Student: The target is a STAS domain-containing protein from Micrococcales: MTSTGFNVEHHGTIEVHVDDDRSRVVLHGEIDGARRDEASAALAAVVTAALPVDIETADVTFIDSSGVAFLVQIHAIGADEGFAVRLVEPSEVVVDVLTMIGLDDRFELAAPGRGAAELTTLVG

The starting design is a 94-residue minibinder: QKLKEIYIEIEKIIGDEIEKALIKFIEKIKKLKEEYKELKKNGGSKEELEEVKKQLKKILYYLDILEGLAGYNKDGKEIKEEIEEVKEELKEIQ

Computed backbone of the complex, before any changes:
């Protein structure tokens, strides 16, 4: 899918942040074929770093086959290279798509237990 | 060589799930088509008819995803053809 679609209200991004102990792949907005260059760069960074990967999908509002393929590619790389890949607090859109196509049990989910600790902090 | 190994892993992950998902969608479409017929026949509300159409639009979205992923299944060509047949059947409601 090119960036020439009629829906211009929201666009997407794929960013990679490589830390000391993991790679964070941050997805925002509409994840489709227009993100191809960003997806390719993220895959290269994940392979180069060879660290556990957290895929942050909380802000994903739309995903198509290219976006799903991207998630599966990261998972497959992790399985082949021997590093863990997790989905961190996936948005309803991402959960719905993965569940409906039968891939939801293939991804390790980051538990929302961190949210409980953050709520305690917010009160303070 | 490395790319071939990653592709094989992707086929393992996606492979049978695409076909399983398509079977589930065909069953869901059958139920929704029957529901639509009954609502039309029995004077269903505009809201009820629109809800069925919304659910069918959502399934079309999932079918587009499956079609784009079909190349990772060994029978991807046949899967794409079946998906197109299902989409054609839905035109009568759209």
């Amino acid at each position: 899918m090119t960036s020439t679609g009629f829906n211009v209200e929201h666009h997407g991004t794929i960013e990679v942040h490589v830390d000391d102990d993991r790679s964070r792949v941050v997805l925002h907005g509409e994840i489709d074929g227009a993100r191809r260059d960003e997806a390719s760069a993220a895959l290269a960074a994940v392979v180069t770093a060879a660290l556990p990967v957290d895929i942050e999908t909380a802000d994903v509002t739309f995903i198509d086959s290219s976006g799903v393929a991207f998630l599966v590619q990261i998972h497959a790389i992790g399985a082949d290279e021997g590093f863990a890949v997790r989905l961190v607090e996936p948005s309803e859109v991402v959960v719905d798509v993965l569940t409906m196509i039968g891939l939801d049990d293939r991804f390790e989910l980051a538990a929302p237990g961190r949210g409980a600790a953050e709520l305690t902090t917010l009160v303070g | 060589q490395k790319l071939k190994e990653i592709y094989i892993e992707i086929e393992k992950i996606i492979g049978d799930e695409i076909e399983k998902a398509l079977i589930k969608f065909i069953e869901k479409i059958k139920k929704l088509k029957e529901e639509y017929k009954e609502l039309k026949k029995n004077g269903g509300s505009k809201e009820e008819l629109e809800e069925v159409k919304k659910q069918l639009k959502k399934i079309l979205y999932y079918l587009d995803i499956l079609e784009g992923l079909a190349g990772y299944n060994k029978d991807g060509k046949e899967i794409k053809e079946e998906i197109e047949e299902v989409k054609e059947e839905l035109k009568e409601i759209q």

How does it sit?

Tutor: The structures and the effect of each edit are inferred from computer predictions, not measured. Binder helix 1 lays Ile6, Ile10, Ile13 and Ile14 along the target helix carrying Val72 and Ala76, while its Glu17 forms a salt bridge with target Arg106. From helix 2, Tyr61, Tyr62, Ile65, Leu66 and Leu69 cover the target around Ser65, Val97 and Ile101.

Student: What does Glu5Phe do in helix 1?

Tutor: It ranks about the same. It removes a negative charge near target Asp80, but the ring only grazes that residue. The starting design remains the template, the best so far, on which variants are built.

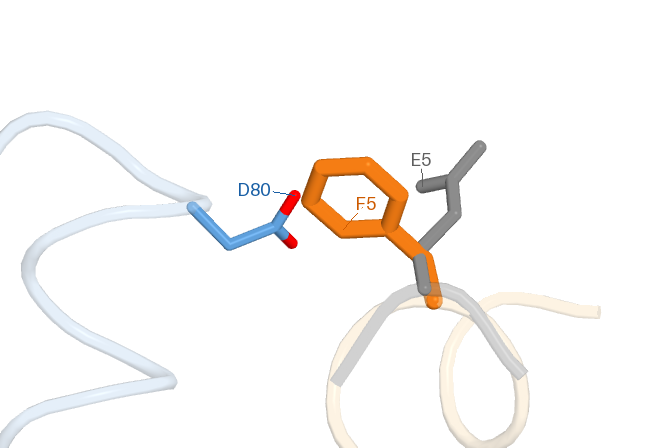
Glu5Phe beside target Asp80, with the old side chain gray, the new one orange and the target's residues blue. Only one of the repeated predictions is pictured each time, with dashes for its possible hydrogen bonds; some don't hold up in repeat predictions, and the text doesn't count them.

Student: And Lys58Met, in helix 2?

Tutor: This variant ranks better and becomes the template. Lysine only brushes target Asp96, and methionine finds no lasting partner, so the contacts don't explain the gain.

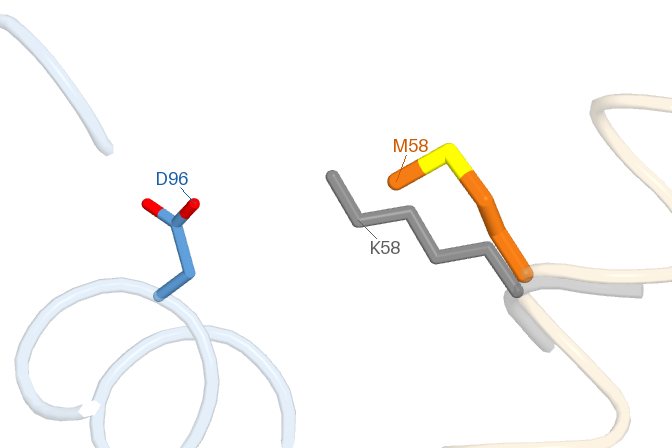
Lys58Met with target Asp96.

Student: What about Glu9Ile, in helix 1?

Tutor: The ranking hardly moves, so Glu9 stays. Isoleucine still meets target Ala76 and rests against Asp80 without charge repulsion. However, binder Ile13 loses contact with target Ala76 and its backbone hydrogen bond to target Arg106, perhaps cancelling any benefit.

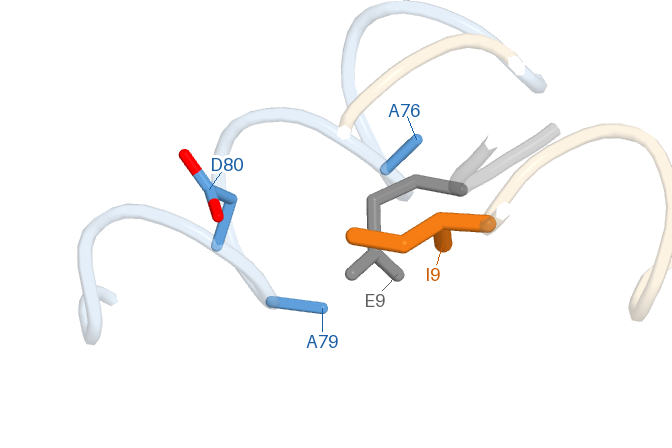
Glu9Ile with target Ala76, Ala79 and Asp80.

Student: Suppose Ile13Thr, Phe25Tyr, Lys28Ala and Leu66Phe come together?

Tutor: They rank far worse. Binder Ile13 lies against target Val72, His75, Ala76 and Arg106, whereas the smaller, polar threonine reaches only Arg106. The new rings at 25 and 66 keep their target partners, Met100 and Ile101. Lost packing at 13 is a plausible cause, though no edit is isolated.

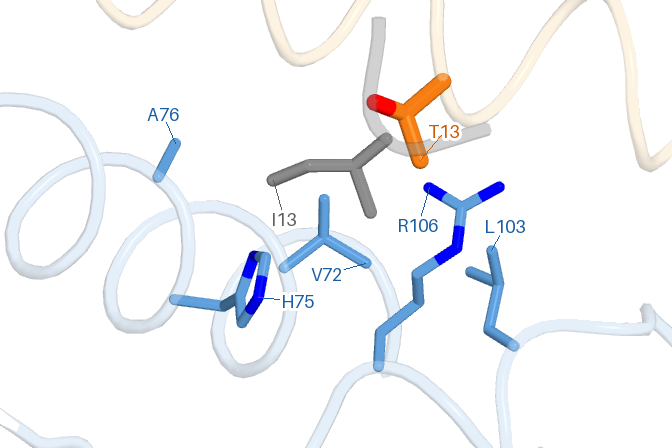
Ile13Thr among target Val72, His75, Ala76, Leu103 and Arg106.

Student: How does Tyr72Trp fare in helix 2?

Tutor: It comes out about level and isn't kept. Tyrosine skims target Ala69 and Gln73; tryptophan settles against both and Val72. Binder Ile10 meanwhile loses target Gln73, so the larger ring may simply trade contacts.

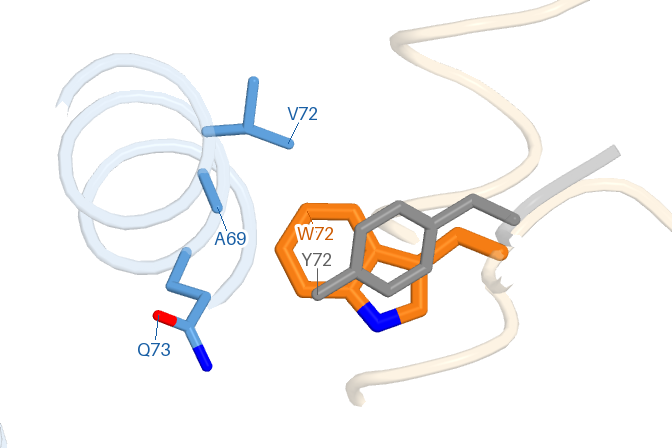
Tyr72Trp with target Ala69, Val72 and Gln73.

Student: What happens with Ile10Arg, Ile13Tyr, Ile65Leu and Gly68Asn?

Tutor: The variant ranks far worse and cannot be placed reliably on the target. In the template, Ile10 and Ile13 cover target Val72 and Ala76, and Ile65 meets target Val97 and Ile101. Added charge or altered shape could spoil these nonpolar fits, but the edits can't be separated.

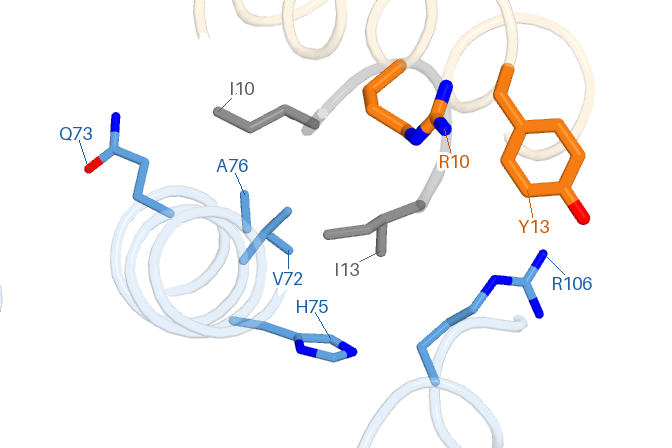
Ile13Tyr and Ile10Arg laid onto the template's pose, with target Val72, Gln73, His75, Ala76 and Arg106.

Student: And Glu5Met, Glu9Met, Ile10Lys and Leu66Glu?

Tutor: These also rank far worse, leaving the binder's position uncertain. They remove acidic groups near target Asp80, but put charges where binder Ile10 meets target Val72 and binder Leu66 meets target Ile101. The cost of burying charge may outweigh any relief.

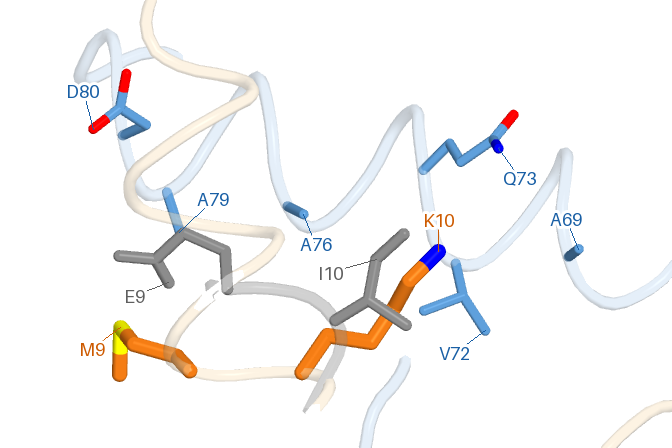
Glu9Met and Ile10Lys overlaid on the template's pose, near target Val72, Gln73, Ala76 and Asp80.

Student: What of Lys2Arg, Glu9Gln, Glu17Asp and Leu66Ala?

Tutor: That combination ranks worse, and the binder shifts. Position 2 loses its salt bridge to target Glu81, and the short Ala66 scarcely reaches target Ile101, although Asp17 still pairs with target Arg106. Binder Ile10 moves from target Val72 toward Ile77 and Asp80. Several of these changes could contribute.

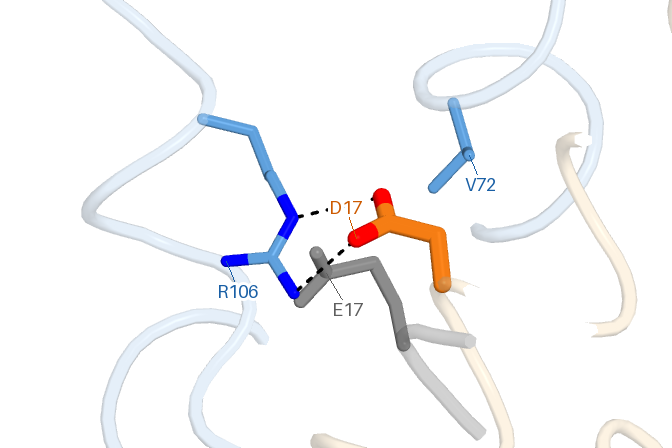
Glu17Asp with target Val72 and Arg106, the old binder laid onto the new pose.

Student: What does Leu69Arg do alone?

Tutor: It ranks far worse, with no dependable placement. This helix 2 leucine sits against target Val68 and Ala69, a nonpolar patch that probably cannot accommodate a long, charged side chain.

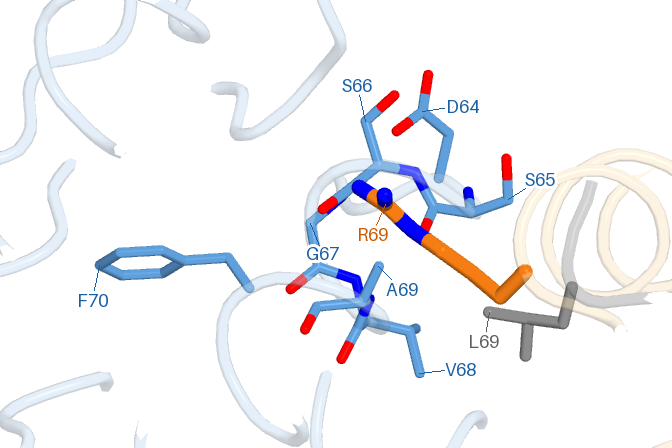
Leu69Arg laid onto the template's pose, beside target residues Asp64 through Phe70.

Student: How about Ile6Trp, Glu9Phe, Tyr61Met and Ile65Tyr?

Tutor: Together they rank far worse, and the new contacts are uncertain. The template's Tyr61 lies against target Phe62 and Val97 and hydrogen-bonds to the backbone of target Ile63. Methionine lacks its ring and hydroxyl, while rings at 6 and 65 might crowd the interface. No single cause is established.

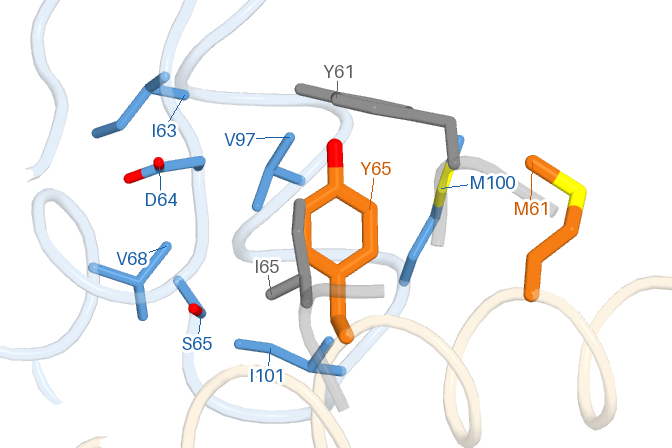
Ile65Tyr and Tyr61Met near target Ile63, Asp64, Ser65, Val97 and Ile101.

Student: And Ile13Glu, Phe25Ile, Leu66Phe and Gly68Glu?

Tutor: This variant ranks far worse too, without a trustworthy arrangement. Glu13 would bring charge against target Val72 and Ala76, and Glu68 would add bulk where glycine just brushes target Ser65. Either might hurt, as might the reshaping at 25 and 66.

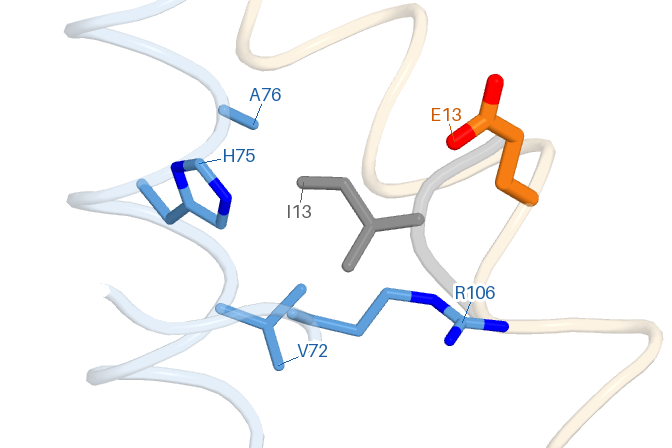
Ile13Glu overlaid on the template's pose, with target Val72, His75, Ala76 and Arg106.

Student: What comes of Ala21Arg, Tyr62Met, Leu66Met and Tyr72Ala?

Tutor: They rank far worse. The methionines preserve contact with target Val97, Met100 and Ile101, while Ala72 falls out of reach. Arg21 spreads over target Met100, Ile101 and Gly102, where its charge may be unfavorable, but the contacts don't clearly explain so large a drop.

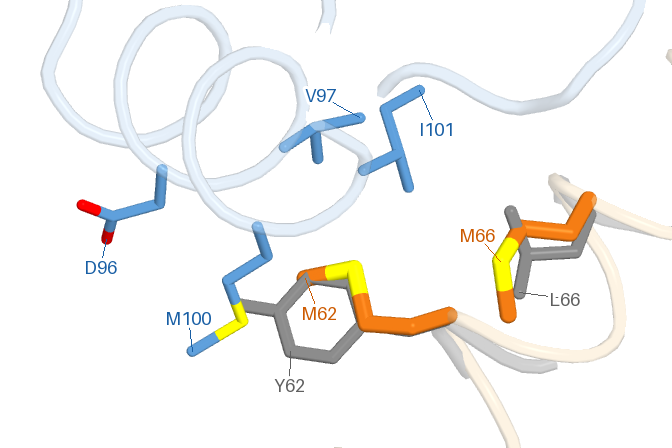
Tyr62Met and Leu66Met with target Asp96, Val97, Met100 and Ile101.

Student: What about Phe25Trp, in helix 1?

Tutor: It makes little difference, so Phe25 stays. Tryptophan still rests on target Met100 and adds a hydrogen bond to its backbone. Binder Ile65 and Leu66 also reach that methionine, but Glu17 loses target Gly102 and Tyr62 loses target Val97, possibly evening things out.

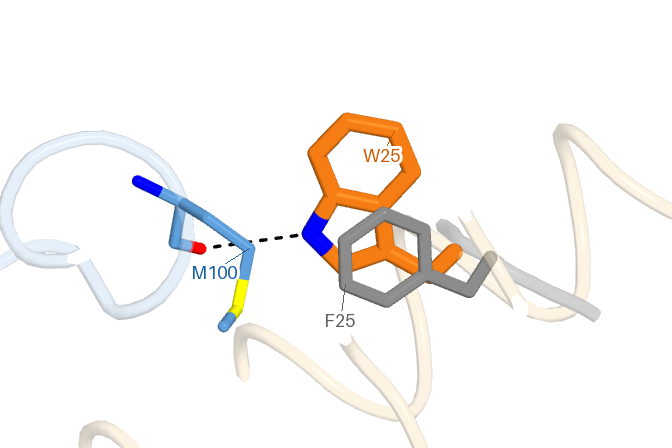
Phe25Trp beside target Met100.

Student: And Glu17Tyr, on the same helix?

Tutor: It ranks far worse. Tyrosine stays against target Leu103, but leaves Gly102 and replaces the salt bridge to target Arg106 with a hydrogen bond. Binder Glu9 also loses target Ala76. The missing charge, the bulky ring or both may be responsible.

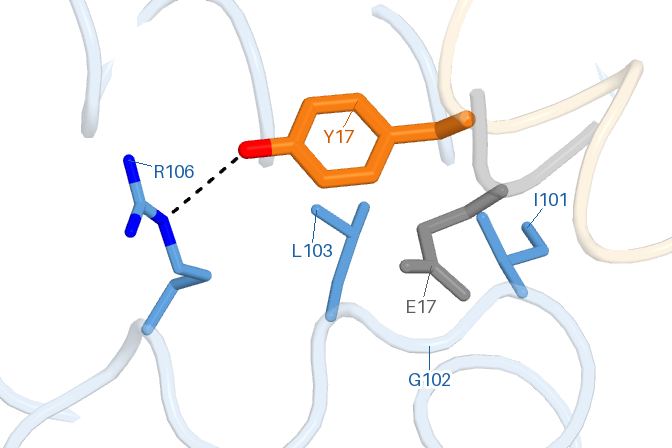
Glu17Tyr with target Ile101, Gly102, Leu103 and Arg106.

Student: How do Ile18Leu, Glu19Lys, Lys24Met and Lys28Ile fare?

Tutor: They rank better, and all join Met58 in the template. The old helix 1 lysines have little or no target contact. Now Met24 lies against target Met100, Thr120 and Val123, and Ile28 against target Leu119 and Val123. Binder Leu32 also gains target Leu122, although Glu17 loses its salt bridge. Leu18 only grazes target Ile101 and Lys19 has no regular partner, so the wider hydrophobic interface is the likely explanation, with no individual edit proven responsible.

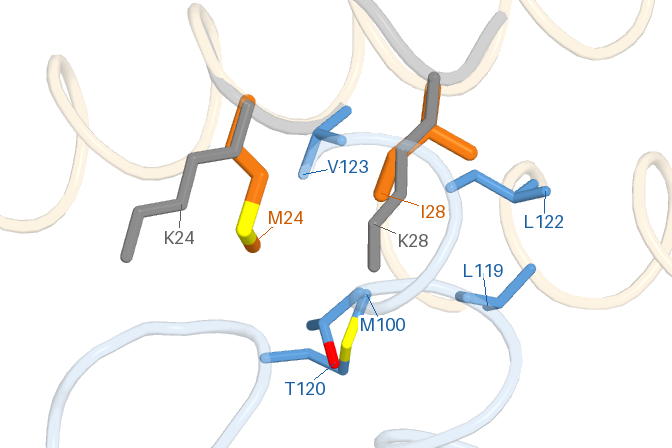
Lys28Ile and Lys24Met with target Met100, Leu119, Thr120, Leu122 and Val123, the old binder laid onto the new pose.

Student: What does Ile65Phe do?

Tutor: The variant ranks far worse and has no reliable fit. In helix 2, Ile65 nestles among target Asp64, Ser65, Val97 and Ile101. Phenylalanine is also hydrophobic, so its size or shape is probably the trouble.

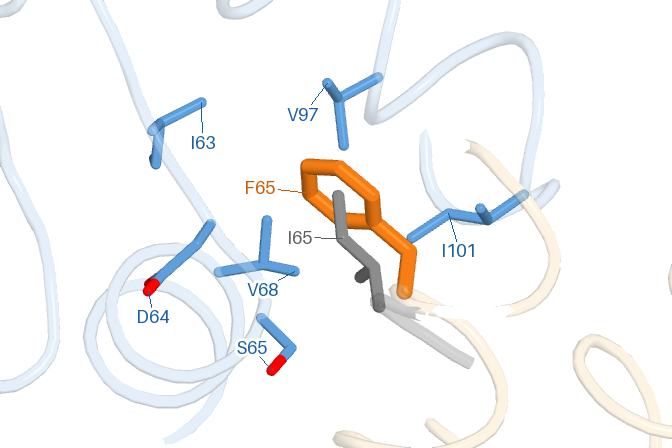
Ile65Phe among target Asp64, Ser65, Val68, Val97 and Ile101.

Student: Which design is best overall?

Tutor: The one carrying Ile18Leu, Glu19Lys, Lys24Met, Lys28Ile and Lys58Met: QKLKEIYIEIEKIIGDELKKALIMFIEIIKKLKEEYKELKKNGGSKEELEEVKKQLKMILYYLDILEGLAGYNKDGKEIKEEIEEVKEELKEIQ

It ranks far better than the start, with a confidently predicted interface in which Met58 now meets target Gly115 and Leu119.

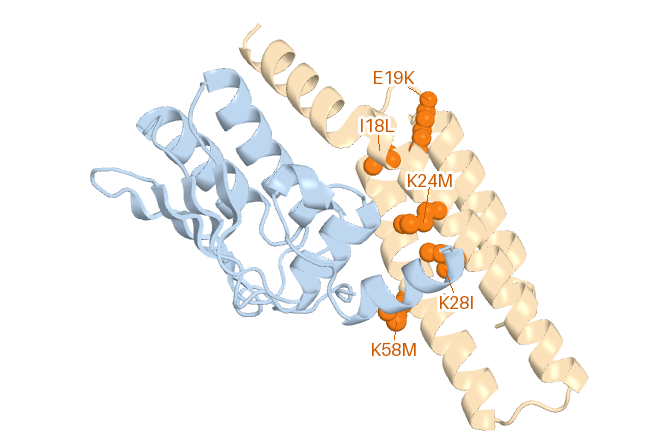
The whole final complex, with the target pale blue, the binder pale orange and side chains that differ from the start as orange spheres.

Student: So what does this target want from a binder?

Tutor: The predictions favor a broad hydrophobic face. Binder Ile10, Ile13 and Ile14 cover the target around Val72, while Ala21, Phe25, Tyr62 and Leu66 cover target Met100 and Ile101. Binder Tyr61 supplies a ring and a hydrogen bond to the target's backbone. Nonpolar side chains at 24, 28 and 58 extend this face to the target helix bearing Leu119 and Val123.

Single edits favor isoleucine over phenylalanine at 65, leucine over arginine at 69 and glutamate over tyrosine at 17, even though the best design lacks Glu17's salt bridge. Combined edits suggest, less firmly, avoiding charge at 10, 13 and 66 and smaller side chains at 13 and 66. Larger rings at 25 or 72, or removing either negative charge near target Asp80, bring no clear predicted gain.